# Reshaping a minibinder against a ChrR-like cupin protein

Let's begin with a tryptophan. It sits on a strand of our target, just beyond a proline-containing turn, and offers a broad aromatic surface to anything that approaches. The target is a ChrR-like protein with a cupin domain from Nocardiopsaceae, and our sequence may be just one domain of it.

Here is the target: MSPNRAPVINPSAGIPDEIAIPAVPEDPRMWVPQAPNVWFRPLMLNTVTGQWCNLLKVTASGIVSRHRHPGAVFGYVIEGRWHYYEHDWVAEAGHFVYEPPGEIHTLAVPEDCDHMVTFFNISGAMVYVDEDGTQTGYEDVFTKIEMARAHYASVGLDGYVESLIR

And here is our starting minibinder, 75 residues long: MESLEEKLKLVLEEIYEKAKENPDEDAFQLTGKIGEYQFQSIYLRDEEKFVAVVYVYKEGGRNAEEVYKIDLDKN

This is the structural model for those sequences.
Amino acid sequence: MSPNRAPVINPSAGIPDEIAIPAVPEDPRMWVPQAPNVWFRPLMLNTVTGQWCNLLKVTASGIVSRHRHPGAVFGYVIEGRWHYYEHDWVAEAGHFVYEPPGEIHTLAVPEDCDHMVTFFNISGAMVYVDEDGTQTGYEDVFTKIEMARAHYASVGLDGYVESLIR
Amino acid sequence: MESLEEKLKLVLEEIYEKAKENPDEDAFQLTGKIGEYQFQSIYLRDEEKFVAVVYVYKEGGRNAEEVYKIDLDKN
Repeated sequence: MSPNRAPVINPSAGIPDEIAIPAVPEDPRMWVPQAPNVWFRPLMLNTVTGQWCNLLKVTASGIVSRHRHPGAVFGYVIEGRWHYYEHDWVAEAGHFVYEPPGEIHTLAVPEDCDHMVTFFNISGAMVYVDEDGTQTGYEDVFTKIEMARAHYASVGLDGYVESLIR
Repeated sequence: MESLEEKLKLVLEEIYEKAKENPDEDAFQLTGKIGEYQFQSIYLRDEEKFVAVVYVYKEGGRNAEEVYKIDLDKN
């Protein structure tokens, strides 16, 4: 009798399904309008942790308005370039970006840049704020699900966002 | 100063012209600005009709003021 038998692993013990999909879509319907010149393409929406991943596409002069992240943000730039008004650096293709919890920033693509595409992993929320720090808006994984669900229904992709929810 | 309805007509005309210029594409996006409004739209080609979904924003606005789903063949 061998004492070296591998232990039985129970993969069905409530483990959510994995996701493997083409991130940058060929189908333009996959881009969900977020704001003028700003779209997101959801990749994973975790309703247990409140974390979500998406690609963000921002075209020339596009702005993601001033907001605070209560949780950490990780980014990787796939195409183009962008900057935060609040920082001196420019993020460009191939760059990794880390934003600590509590970071307040305003993302912009300048008018002389055609577009950018960046992967973001976002924890917690986006709390939109004015110059005085007063909340003017709020987004989290649940609002992103509702935005995506509504958009996909309007463009003939009913139910697609459900495949990305965890 | 043009009304939102008049500006939307201009957006629709642009979408229609772009669709004619791109007969092989099944879907594409347009963005633009007309007066105090910004829009972004997704154009869908179907076998016998063209459909546009148009998000319209007032300048400085983060949320769409109006969302239209428009059958371009029924003008």

Every structure here is predicted, and every effect on binding is a computational judgment of that structure's interface, with nothing measured.

Our tryptophan is the target's W39. The binder faces it with a four-stranded sheet, touching it through Q29, T31 and Q40. Each variant is built on, and compared with, the best design so far, which we call the template. Swaps always refer to the binder.

## A27T and Y57F

With A27T in strand 1 and Y57F in strand 3, the modelled interaction gets weaker. In the template, A27 rests against target P28, and Y57 against target A35 and P36. The variant cannot be placed reliably, so its contacts are unknown. Threonine may crowd the proline, or the tyrosine hydroxyl may matter. We keep the template.

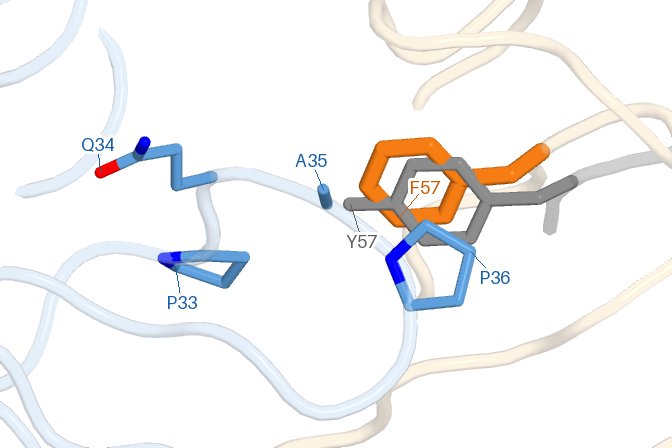
Y57F near target P33, A35 and P36, with the old side chain gray, the new one orange and target residues blue. Only one of the repeated predictions is pictured each time, with dashes for its possible hydrogen bonds; only those that persist from model to model count as bonds in the text.

## Y55S and R62F

Pairing Y55S in strand 3 with the loop swap R62F makes the modelled interface deteriorate. Binder Y55 ordinarily touches target P33 and hydrogen-bonds to H151, while binder R62 meets target Y128 and the T136 backbone. No dependable arrangement emerges, perhaps because serine lacks the reach and phenylalanine the hydrogen-bond donors.

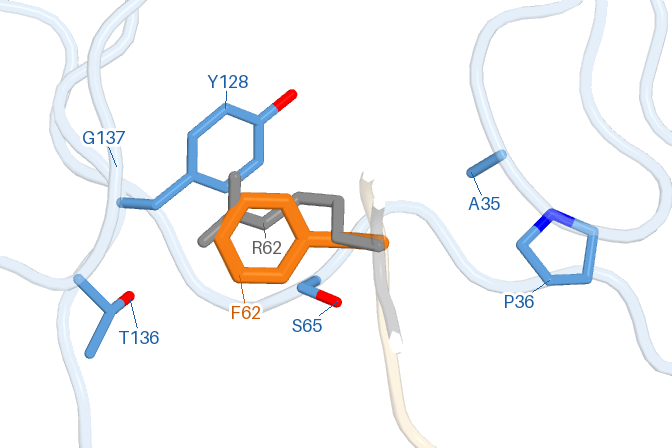
R62F beside target S65, Y128 and T136.

## A27F and G61W

A27F, together with G61W in a loop, weakens the modelled interaction. Large rings replace the alanine against target P28 and a glycine that only grazes target P36, and the binder's position becomes uncertain. Crowding is plausible, as is the loss of glycine's backbone freedom. The starting design remains our template.

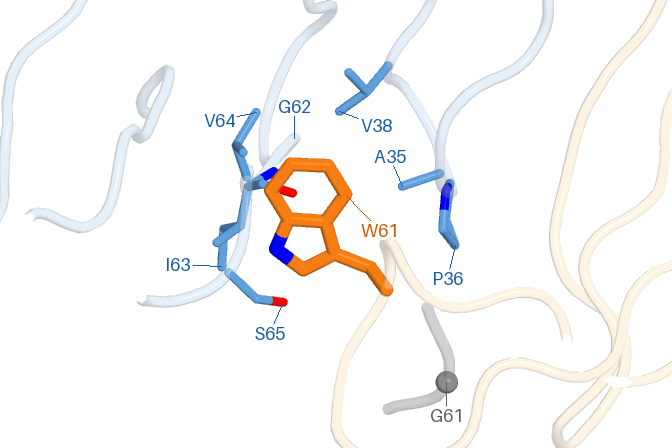
G61W, overlaid on the template's pose, near target P36, V38 and S65.

## T31V and I42T

Now take T31V in strand 1 and I42T in strand 2: the modelled interface improves greatly. Binder V31 touches target W39 as threonine does, but with a methyl in place of the hydroxyl, which may suit the aromatic ring better. Binder I42 only brushes the target, whereas T42 settles against target V155.

The neighbors adjust too. Binder Q29 gives up its packing against target W31 and its hydrogen bond to K57, bonding instead to the backbone of P28 and W31. Binder Q38 gains a hydrogen bond to target N37, and binder Q40 loses touch with target P33. We cannot divide the credit between the swaps, and both enter the template.

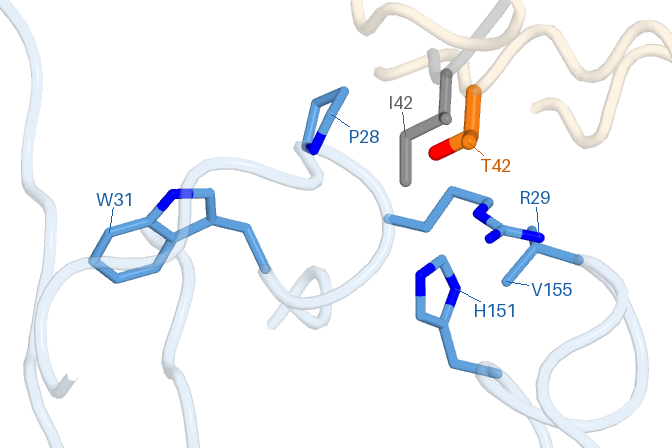
I42T among target R29, H151 and V155.

## Q29L

Q29L, alone in strand 1, makes the modelled interaction stronger. Glutamine's hydrogen bonds to the backbone of target P28 and W31 give way to leucine packing against those same residues. Binder Y55 also picks up packing with target H151.

Why might losing hydrogen bonds help? A buried amide must shed water, so its new bonds can bring little net gain. Leucine probably offers a cheaper way to cover proline and tryptophan. We carry it forward.

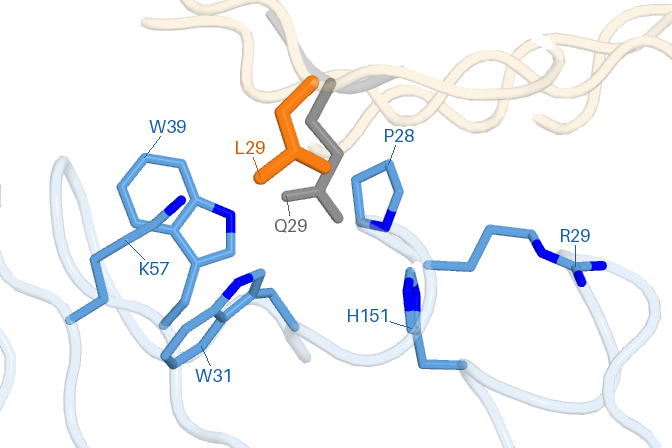
Q29L beside target P28, W31 and W39.

## T42Q and L44N

The modelled interface deteriorates sharply under T42Q and L44N, both in strand 2. In the current template, both positions lie against target R29, and T42 also meets target V155. The variant has no trustworthy placement. Glutamine may be too long here, or asparagine too polar to replace leucine along the arginine's hydrocarbon stem.

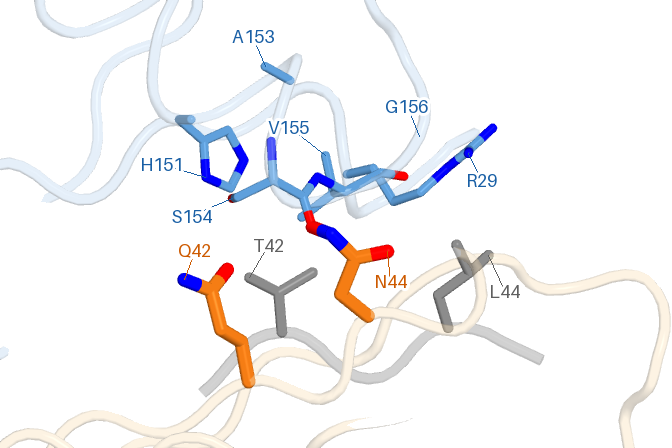
T42Q and L44N near target R29 and V155.

## Q38S and V53Y

Q38S in strand 2 and V53Y in strand 3 leave the modelled interaction much weaker. The template's Q38 touches target P36 and bonds to N37, and its V53 nestles against target S154 and V155. Without a reliable pose, we can only suspect that serine falls short or tyrosine overfills the space.

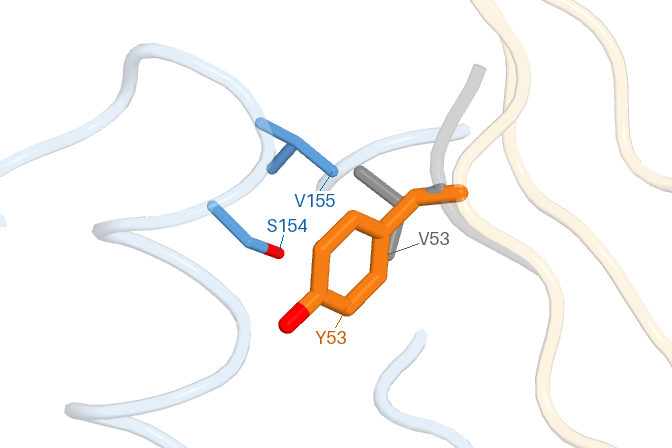
V53Y next to target S154 and V155.

## L29S and V53T

Combine L29S with V53T, and the modelled interface deteriorates badly. Both introduce hydroxyls where the template uses hydrocarbon, against target P28 and W31 in one case and target S154 and V155 in the other. Lost nonpolar packing is a reasonable guess, although the new contacts cannot be established.

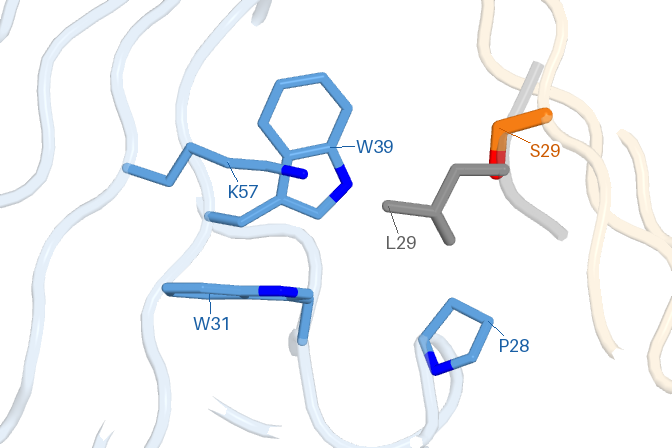
L29S, overlaid on the template's pose, near target P28 and W31.

## T42I and Y55S

T42I and Y55S give a far weaker modelled interaction. Isoleucine returns to the position facing target R29 and V155, while the tyrosine that meets target P33 and H151 disappears. The docking is uncertain, and because Y55S comes along, we still cannot say what T42 contributes alone.

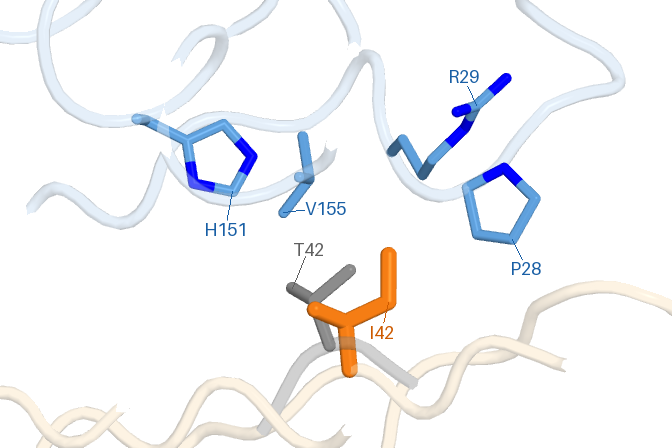
T42I near target R29, H151 and V155.

## R62Q and K69F

With R62Q in the loop and K69F in strand 4, the modelled interaction gets much weaker. Binder position 62 trades packing against target Y128 for a hydrogen bond to target S65. Binder F69 rests on target S154, which the lysine only skims, and packing with target H151 passes from binder Y55 to T42. Losing arginine against an aromatic ring may hurt, but these contacts hardly explain so large a drop. The template stands.

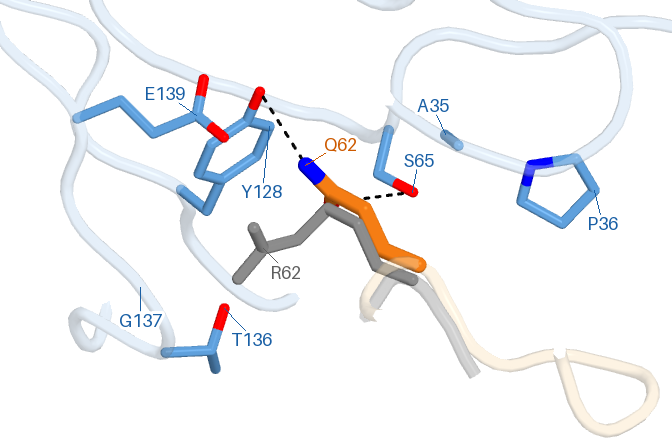
R62Q near target S65, Y128 and T136.

## F28H and Y57S

A steep deterioration of the modelled interface follows F28H and Y57S. Binder F28, in strand 1, scarcely reaches target P28, so histidine might act through the binder's own fold. Serine removes the ring covering target A35 and P36. Either could matter, and the variant finds no convincing position.

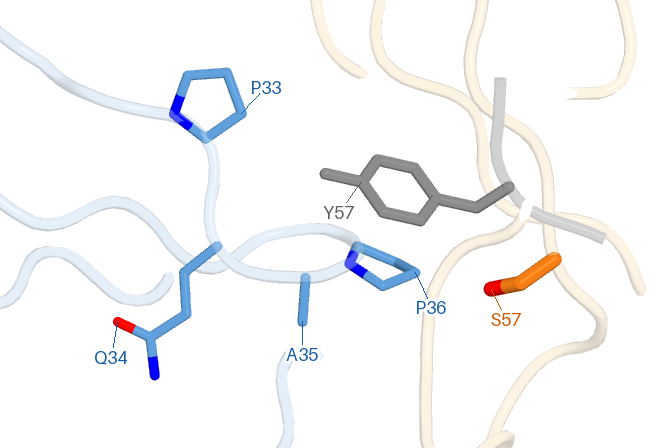
Y57S beside target A35 and P36.

## Y55L and R62S

Y55L with R62S greatly weakens the modelled interaction. Leucine cannot make tyrosine's hydrogen bond to target H151, and serine is probably too short to reach target Y128. Both explanations are inferences, since the complex is too uncertain to read.

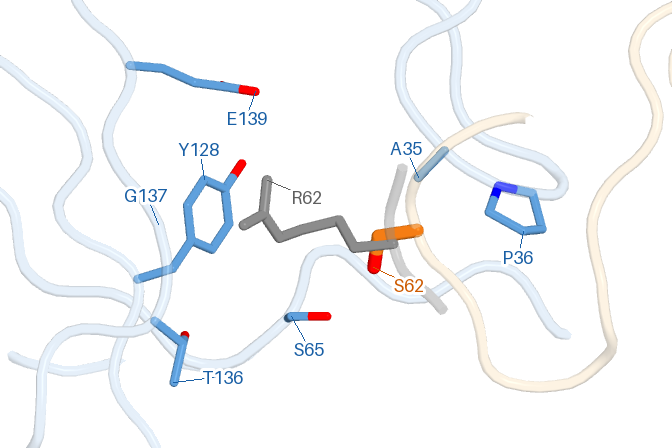
R62S near target S65, Y128 and T136.

## Q40N

Shortening a strand 2 amide with Q40N leaves the modelled interaction essentially unchanged. Both side chains touch target W39 and bond to the backbone of A35 and N37. Asparagine adds a backbone bond to target V38 and packs with P33 instead of P36. Elsewhere, packing is lost between binder A27 and target R29, and between binder Y55 and target H151. Gains and losses may cancel, and we keep Q40.

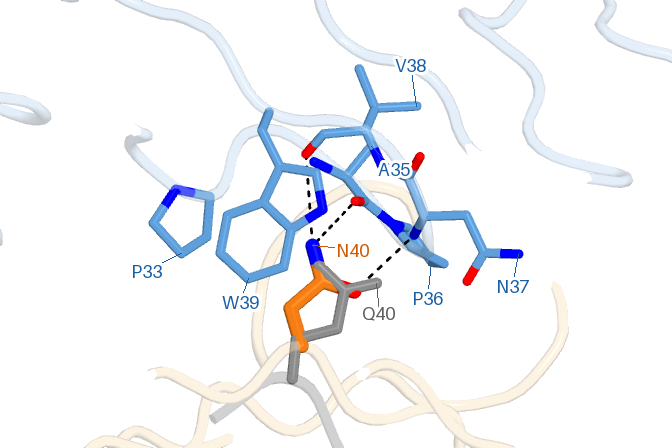
Q40N among target A35, N37, V38 and W39.

## L44Y and E66K

L44Y in strand 2 and E66K in strand 4 improve the modelled interface. Where leucine touches only target R29, tyrosine also reaches V155 and G156, although binder Y55 loses its packing with target H151. Binder position 66 has no consistent target contact before or after. Wider coverage is a tempting explanation, but the charge reversal could contribute. Both swaps join the template.

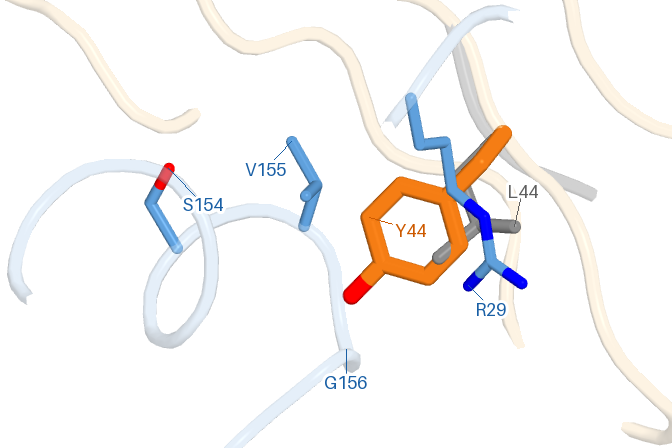
L44Y beside target R29, V155 and G156.

## E2L and G61K

After the loop swaps E2L and G61K, the modelled interface holds about level. Binder position 2 makes no lasting target contact either way, and lysine at 61 merely grazes target P36, as glycine does. Neither swap is kept.

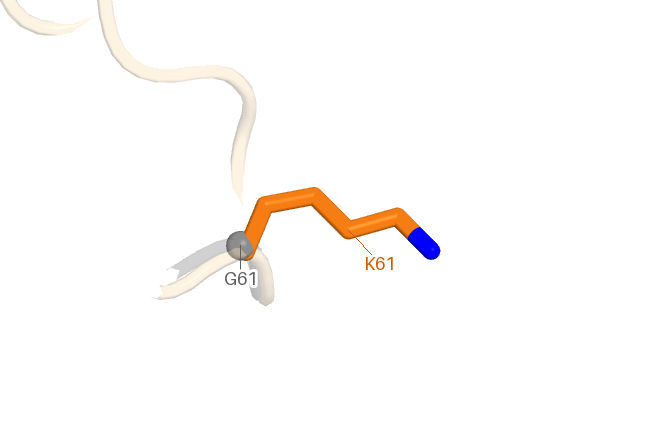
G61K, with no target residue close enough to be drawn.

## Q29L, T31V, I42T, L44Y and E66K together

Our best design carries these five swaps. Its modelled interaction is far stronger than the starting design's, and its interface is predicted with confidence.

Here is its sequence: MESLEEKLKLVLEEIYEKAKENPDEDAFLLVGKIGEYQFQSTYYRDEEKFVAVVYVYKEGGRNAEKVYKIDLDKN

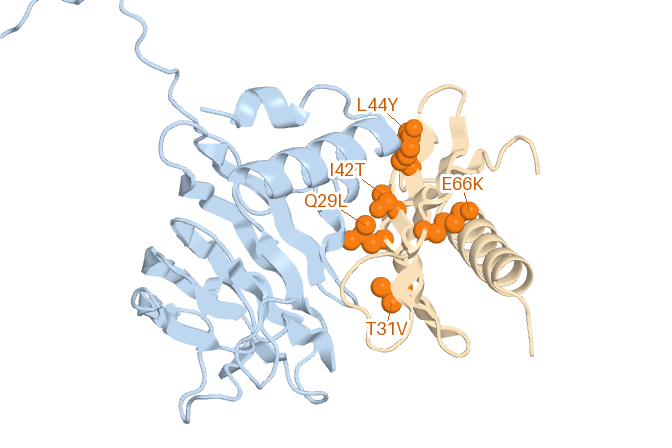
The whole complex, with the target pale blue, the binder pale orange and the side chains changed from the start as orange spheres.

So what does this target want? The predictions favor nonpolar side chains along binder strand 1: a small A27 against target P28, L29 against target P28 and W31, and V31 on target W39. Of these, only leucine's benefit is isolated.

At the target's A35 to N37 turn, they favor binder amides at 38 and 40, with glutamine or asparagine serving at 40, and tyrosine at 57. Around the target's H151 to V155 helix, they favor compact binder residues at 42 and 53 and tyrosines at 44 and 55. At the edges, binder R62 reaches target Y128 and T136, and binder K69 bonds to the backbone of target S154.

The cautions all come from paired swaps, so they are tentative. The predictions favor avoiding extra bulk at binder positions 27 and 53, small polar replacements at 29, 38, 44 and 53, and the loss of Y55, Y57 or R62.